Scientist: The target is the cyclin-dependent kinases regulatory subunit from Rhizopus microsporus.

Target sequence: MERVQKQKDVLDYEDKITYSSRYFDDIYEYRHVILPLEIARWLPHHGLMTEEECRALGVSQSVGWQHYMVHAPEPHILLFRRERDFLKKYPELAEKMKEEQEAKKREKEEELIKPRERDESMTTLSESSNAKPDAFVPEKP

Starting binder sequence: MSKYEGLSKEEQVIEELKDLEEKFVAFVKWFEELLEKEAKGEKLPEGYHPNPGQFDWYVENSKKRREKILKKLQ

Predicted complex (target, then binder):
Amino acid sequence: MERVQKQKDVLDYEDKITYSSRYFDDIYEYRHVILPLEIARWLPHHGLMTEEECRALGVSQSVGWQHYMVHAPEPHILLFRRERDFLKKYPELAEKMKEEQEAKKREKEEELIKPRERDESMTTLSESSNAKPDAFVPEKP
Amino acid sequence: MSKYEGLSKEEQVIEELKDLEEKFVAFVKWFEELLEKEAKGEKLPEGYHPNPGQFDWYVENSKKRREKILKKLQ
């Protein structure tokens, strides 16, 4: 299935993603993320991706990075920007976004553990609520 | 890659360098087109505005890729 192949490619090649250092103008900080071709084949046909869509491709960076521009000559080079000093200016928002990101990651891990049965997952008590927060705490990239 | 099938290592490196050059030329033309549109006052869509570091980064990225390709001859 296509979804299974995408997840396999991300797992197999996420270590090959390259992250640039940052550069700045008066308003924004910028960085580029280079996807290996094995992941880049899964880029959507529309131009810009949400933060969640980028993370689904294996991109691992702090919160608030916005995919702001399509690099038309080589679309696998993702162009990101974030308001300068975002984490310092908006610490409470950044923490909320980080918590939401971690909750979504935990939810996806629980979904992978439960078999995707077409017949209503046969158990409403399928232990999706017994997620272990420590088990999904990511290592820094 | 099938593109390089039947080529020696040296021939593969030459083809990879040509491909990299084509991409660099395409980038320069694309970037110049955006700058020309901006200078004419044409409205660019959100997500397509050029910025100073973008060019510099791509030049450095291309240099690193050329070095990696040439190392295949080592």

Colleague: All structures and effects on binding here are computational predictions about the interface, not measurements.

Scientist: What does K23N+H49M+R65H do to the starting binder?

Colleague: It is predicted to be severely damaging. The binder's Lys23, in helix 1, lies against target Glu74, while its Arg65, in helix 2, forms a salt bridge with that glutamate. Loop residue His49 only grazes target Met69. The variant has no reliable placement, plausibly because positive charges beside an acidic residue are gone.

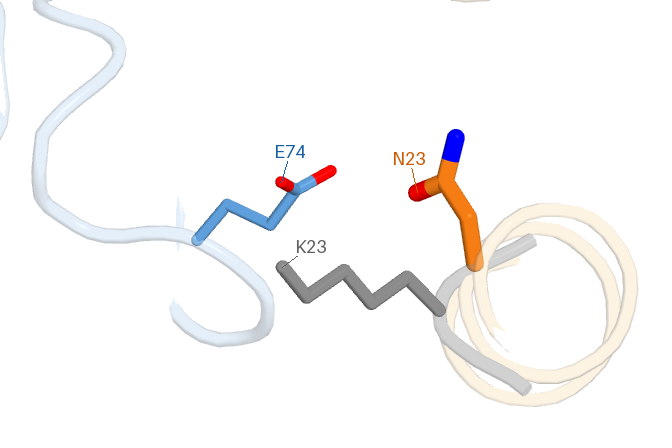
K23N near target Glu74, overlaid on the earlier pose, with the old side chain gray, the new one orange and the target's residue blue. Only one of the repeated predictions is pictured each time, with dashes for its possible hydrogen bonds; the text counts only contacts that most of the models share.

Scientist: Back on the starting design, what about H49F+Q54T+Y58F?

Colleague: The prediction is that this is highly damaging. In binder helix 2, Gln54 rests on target Met69, and Tyr58 meets target His71, Glu74 and Ile77. Phenylalanine lacks the hydroxyl that can hydrogen-bond to Glu74, which may help explain why no convincing complex emerges.

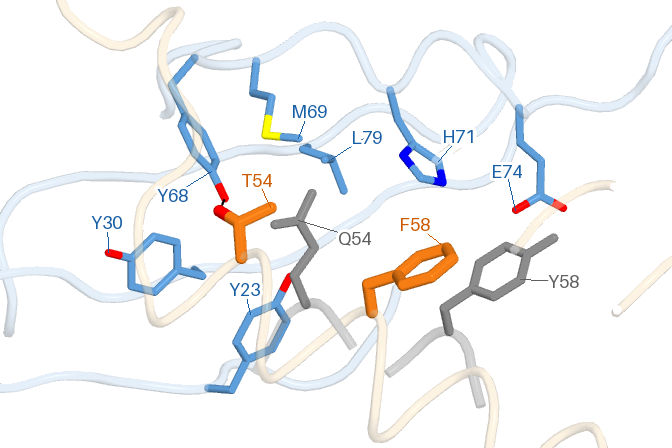
Q54T+Y58F, with target residues including Met69, His71 and Glu74.

Scientist: And K23N+Y58W+N61W?

Colleague: That is predicted to be damaging, so the starting design stays. Binder Asn61, in helix 2, only brushes target Ile34. Two tryptophans a turn apart might crowd the interface, and Lys23's charge is lost too, but the variant's position is too uncertain to tell.

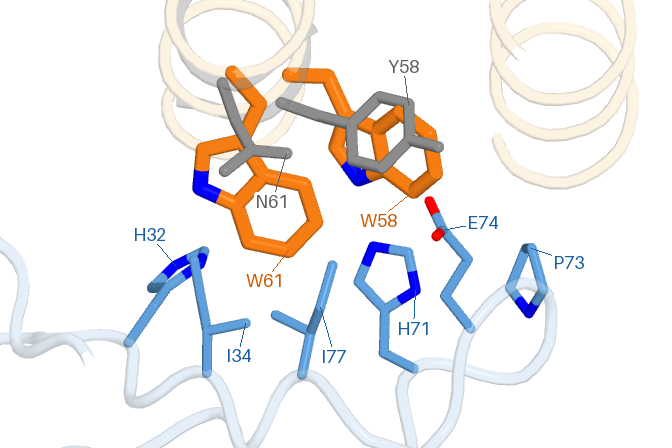
Y58W+N61W overlaid on the earlier pose, near target Ile34, His71, Glu74 and Ile77.

Scientist: How does E32N+N61F fare?

Colleague: It is predicted to be strongly advantageous and becomes the best design so far. Binder Phe61 settles against target Ile34 and Ile77, both on strands, where asparagine made little contact. An aromatic ring suits those hydrophobic side chains. Binder position 32, in helix 1, has no lasting contact either way, so Phe61 is the likelier contributor, though neither mutation is tested alone.

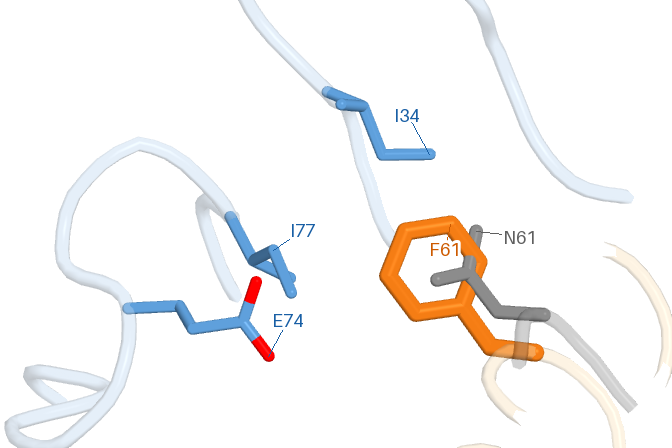
N61F with target Ile34, Glu74 and Ile77.

Scientist: Carrying those two forward, what about W30L+E46M+Y48M?

Colleague: Severely damaging, by the prediction. Binder Trp30, in helix 1, spans target loop residues Met69, His71, Ala72 and Pro73. In the binder's loop, Tyr48 also leans on Met69, while Glu46 has no regular partner. No dependable pose remains, perhaps because leucine and methionine cannot replace those broad rings.

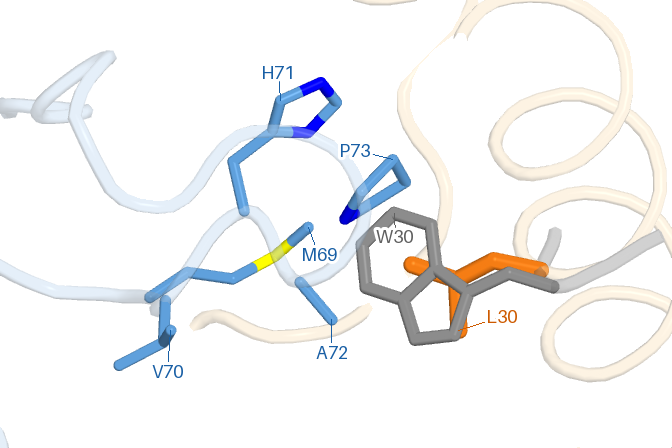
W30L beside the target stretch from Met69 to Pro73.

Scientist: What happens with K23E+Q54M+Y58L?

Colleague: This is also predicted to be very damaging, with the binding arrangement unresolved. Binder Glu23 could repel target Glu74, and Leu58 cannot supply tyrosine's hydrogen bond to it. Binder Gln54 only skims target Tyr23 and Leu79 in the best design so far, so its part is harder to judge.

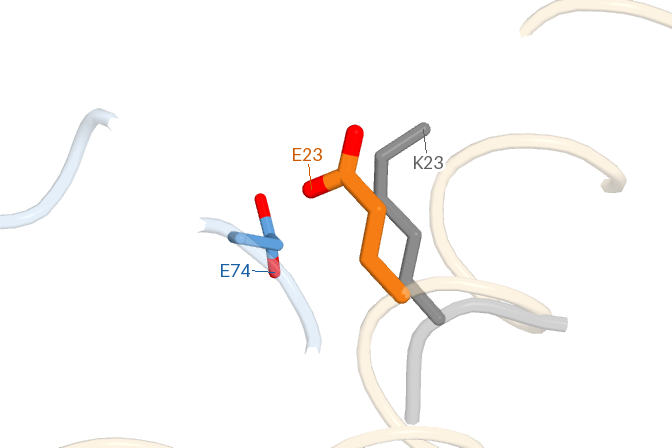
K23E overlaid on the earlier pose beside target Glu74.

Scientist: And E46L+Q54H+R65L?

Colleague: A heavily damaging effect is predicted. Of these binder residues, Arg65 has the clearest role, its salt bridge to target Glu74, which leucine cannot form. That loss is a reasonable suspect, although there is no trustworthy pose to show the new contacts.

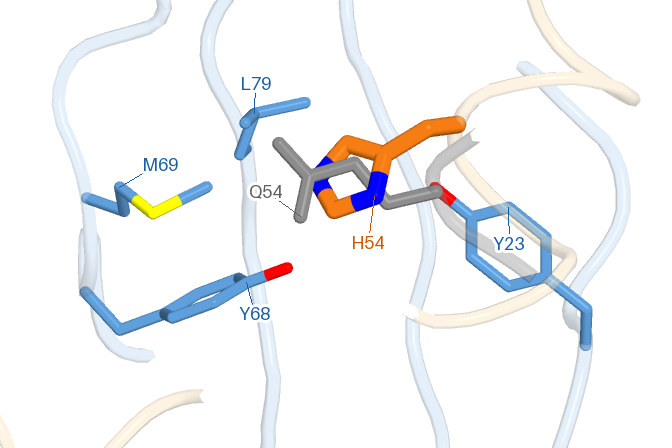
Q54H among target Tyr23, Tyr68, Met69 and Leu79.

Scientist: What does A26F+R65H give?

Colleague: It is predicted to be damaging. In binder helix 1, Ala26 hardly reaches target Pro73, whereas Phe26 lies against both Ala72 and Pro73. However, binder His65 loses the salt bridge to target Glu74. The extra packing apparently does not make up for it.

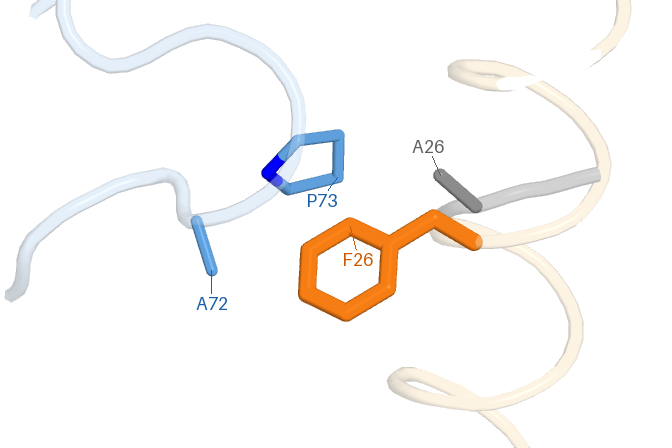
A26F with target Ala72 and Pro73.

Scientist: How about K23R+F27L+H49Y?

Colleague: That design is predicted to be highly damaging and cannot be placed with confidence. Binder Phe27, in helix 1, sits against the rings of target His71 and Pro73, which leucine may cover less well. Arg23 keeps the binder's charge but changes its shape, and His49 has no stable contact to lose.

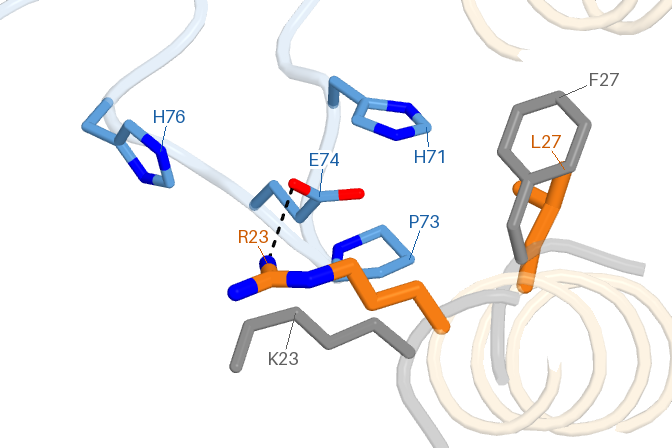
F27L+K23R near target His71, Pro73, Glu74 and His76.

Scientist: And M1L+Q54F+R65N?

Colleague: The predicted effect is strongly damaging. Binder Phe54 gains packing against target His32 and Leu79, but Asn65 gives up the salt bridge. Binder Trp30 also loses target Ala72, and Tyr58 loses target His71, suggesting a disturbed fit along that loop. The binder's first residue makes no lasting contact in either form.

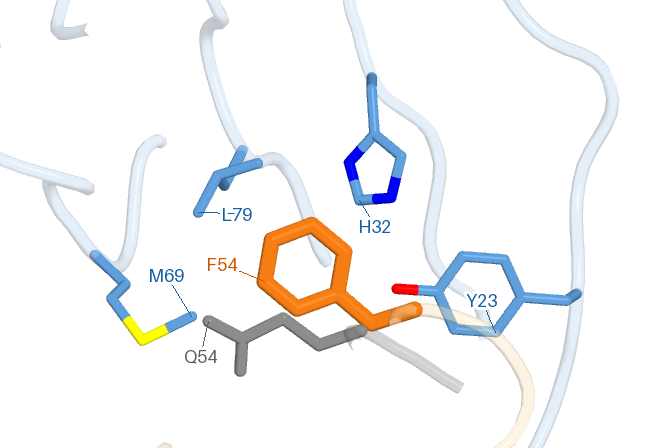
Q54F with target Tyr23, His32, Met69 and Leu79.

Scientist: What comes of K23L+A26I?

Colleague: Together they are predicted to be severely damaging. Leucine removes the binder's positive charge beside target Glu74, and isoleucine adds branched bulk near target Pro73. Either could matter, and without a credible pose they cannot be separated.

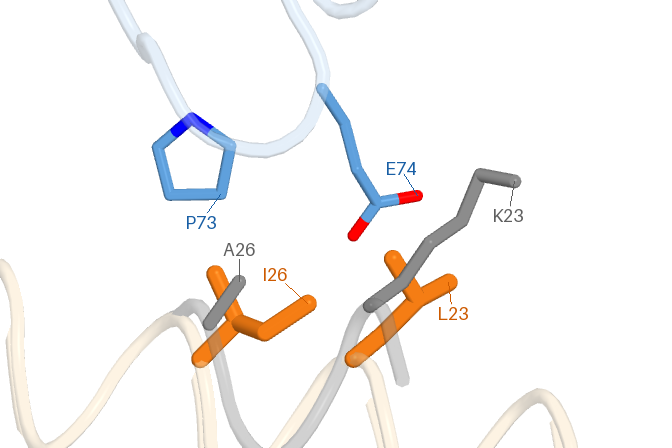
K23L+A26I beside target Pro73 and Glu74.

Scientist: And A26K+R65K?

Colleague: This pair is predicted to be damaging. Binder Lys26 merely grazes target Pro73, as alanine does. Lys65 stays positive yet does not hold the salt bridge to target Glu74, which suggests that arginine's reach and forked tip matter as well as its charge.

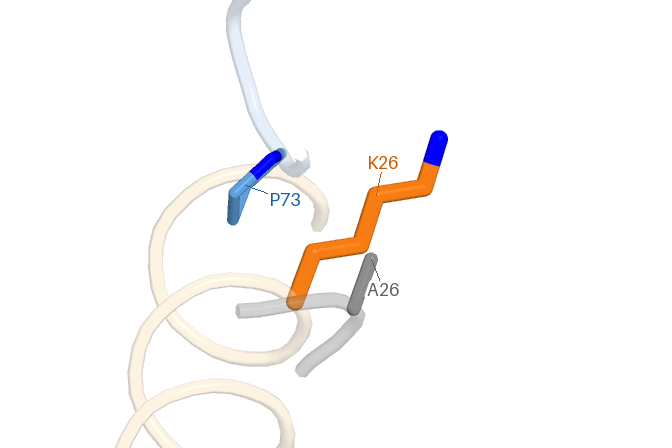
A26K near target Pro73.

Scientist: How does F27W+W30M+G47I turn out?

Colleague: It comes out as damaging in the prediction. Binder Trp27 keeps the packing and adds a hydrogen bond to target His71. In the binder's loop, Gly47 scarcely meets target Tyr68, whereas Ile47 contacts target Leu48 and Val70, bonding to the latter backbone to backbone. Binder Asn51 and Gln54 gain hydrogen bonds to target Tyr68. Yet Met30 retains only target Pro73 from tryptophan's wide footprint, a loss that may outweigh the gains.

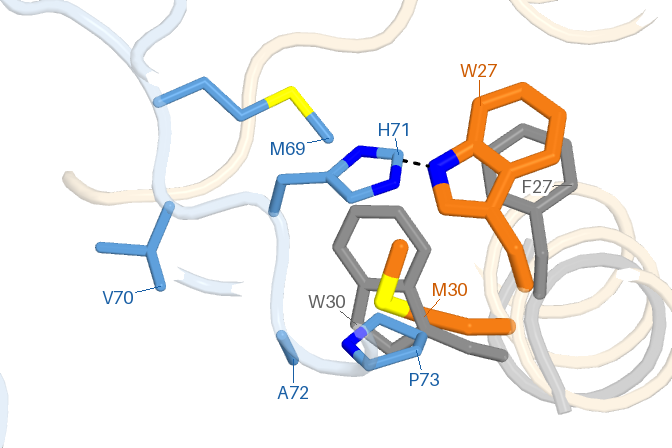
W30M+F27W along the target stretch from Met69 to Pro73.

Scientist: What about K23R+G47M+H49N?

Colleague: It is predicted to be very damaging, leaving no well-defined complex. Arginine may fit against target Glu74 differently from lysine, and replacing glycine may restrict the binder's loop. Binder Gly47 and His49 have little contact to lose, so the contacts explain this poorly.

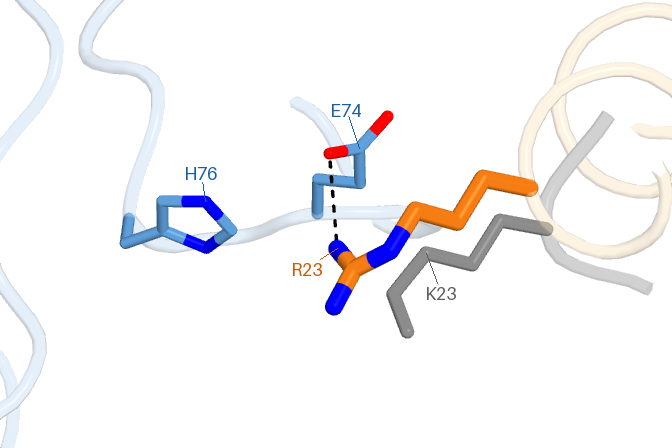
K23R with target Glu74 and His76.

Scientist: And V13A+E22K+K37A?

Colleague: These are predicted to be advantageous, giving a new best design so far. All sit in binder helix 1, without steady target contact before or after. Elsewhere, binder Tyr48 gains packing on target Val70 and a hydrogen bond to its backbone, and Asn51 now meets target Tyr30. The effect seems indirect, and no single mutation can be credited.

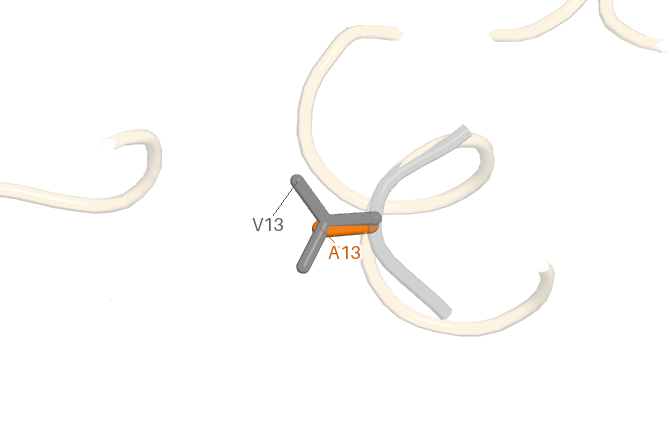
V13A, with no target residue close enough to draw.

Scientist: With those three added, what does E38V+F55K do?

Colleague: It is predicted to be severely damaging, and the binder's placement becomes uncertain. Neither Glu38 in its first helix nor Phe55 in its second consistently touches the target, so contacts do not explain this. Swapping a hydrophobic ring for a charge might unsettle the binder's own fold.

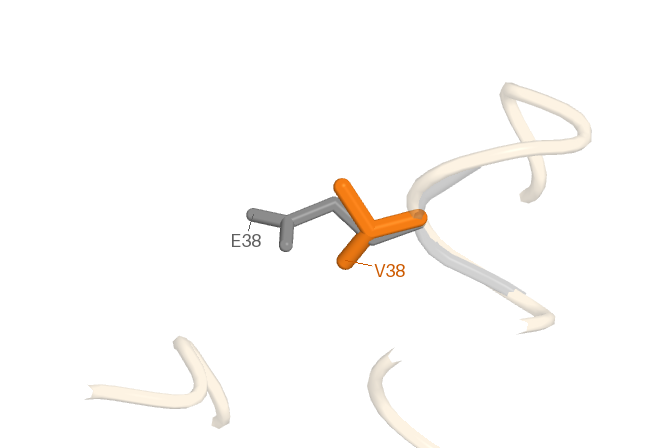
E38V overlaid on the earlier pose, with no target residue near enough to show.

Scientist: How about E46F+Y58L+R65E?

Colleague: Here the prediction is strongly damaging, with no reliable pose. Binder Glu46 only brushes target Leu48 and Tyr68. The likelier trouble is at target Glu74, which loses its hydrogen-bonding tyrosine and would face a like charge in place of arginine.

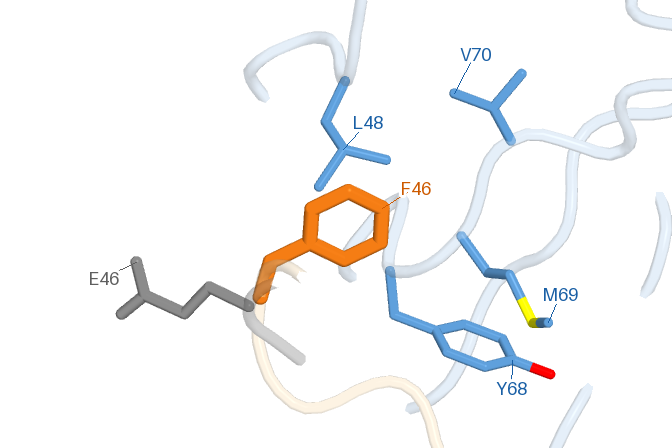
E46F overlaid on the earlier pose, near target Leu48, Tyr68, Met69 and Val70.

Scientist: And F27M+L34E+P50F?

Colleague: That combination is predicted to be highly damaging. Binder Phe27 rests on target His71, loop residue Pro50 rests on target Met69, and Leu34 in helix 1 grazes that methionine. The new arrangement is unclear, but losing an aromatic ring, placing charge near methionine and loosening the loop could each contribute.

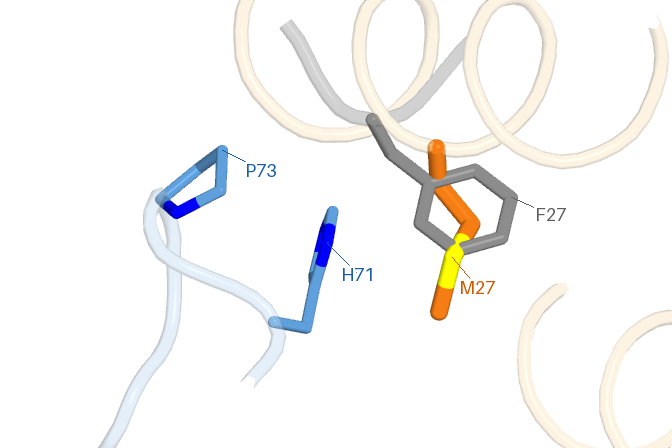
F27M with target His71 and Pro73.

Scientist: What happens with F24E+F31Y+D56E?

Colleague: It is predicted to be advantageous and becomes the best design so far. Binder positions 24 and 31 in helix 1, and 56 in helix 2, have no persistent target contact in either version. Binder Gln54 trades a backbone hydrogen bond with target Tyr23 for packing on His32 and Leu79, while binder Tyr58 loses target Ile77. The fit may shift, but these contacts do not clearly explain the gain.

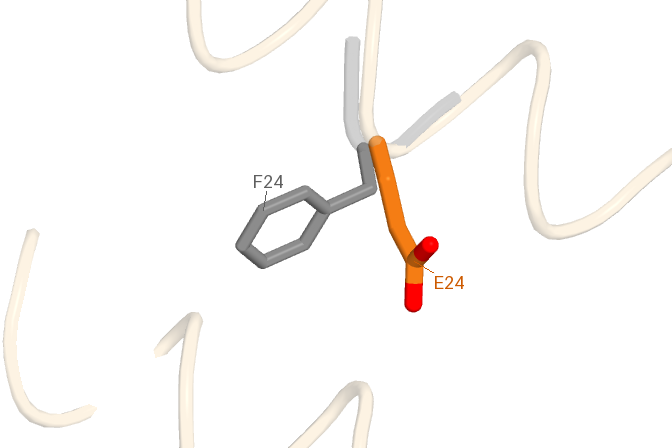
F24E, with no target residue close enough to draw.

Scientist: Which design is best overall?

Colleague: That one, carrying V13A+E22K+F24E+F31Y+E32N+K37A+D56E+N61F. Relative to the start, the set is predicted to be strongly advantageous, and the interface is modelled with confidence.

Final sequence: MSKYEGLSKEEQAIEELKDLEKKEVAFVKWYNELLEAEAKGEKLPEGYHPNPGQFEWYVEFSKKRREKILKKLQ

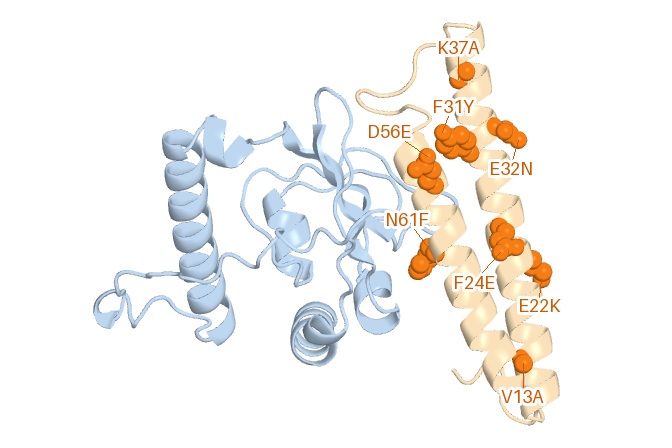
The whole final complex, with the target pale blue, the binder pale orange and side chains that differ from the start as orange spheres.

Scientist: So what does this target want from a binder?

Colleague: The predictions favor aromatic cover over two areas. On the target loop from Met69 to Pro73, that comes from binder Phe27, Trp30, Tyr48 and Tyr58. On target strand residues Ile34 and Ile77, it comes from binder Phe61 and Trp57, the latter never varied. Binder His49, Asn51 and Gln54 extend the interface, with His49 against target Tyr30 and Tyr68, and the two amides hydrogen-bonding to target Tyr68 and His71 respectively.

They also favor surrounding target Glu74 with binder Lys23, the hydroxyl of Tyr58 and the salt bridge from Arg65. Every design replacing one of those fares worse, even with a similar residue, although other mutations always come along. The predictions argue against putting acidic or purely hydrophobic side chains there, shrinking binder Phe27 or Trp30, or trading these contacts for new packing elsewhere. Positions away from the interface offer room for predicted gains, but changes there can also be severely damaging.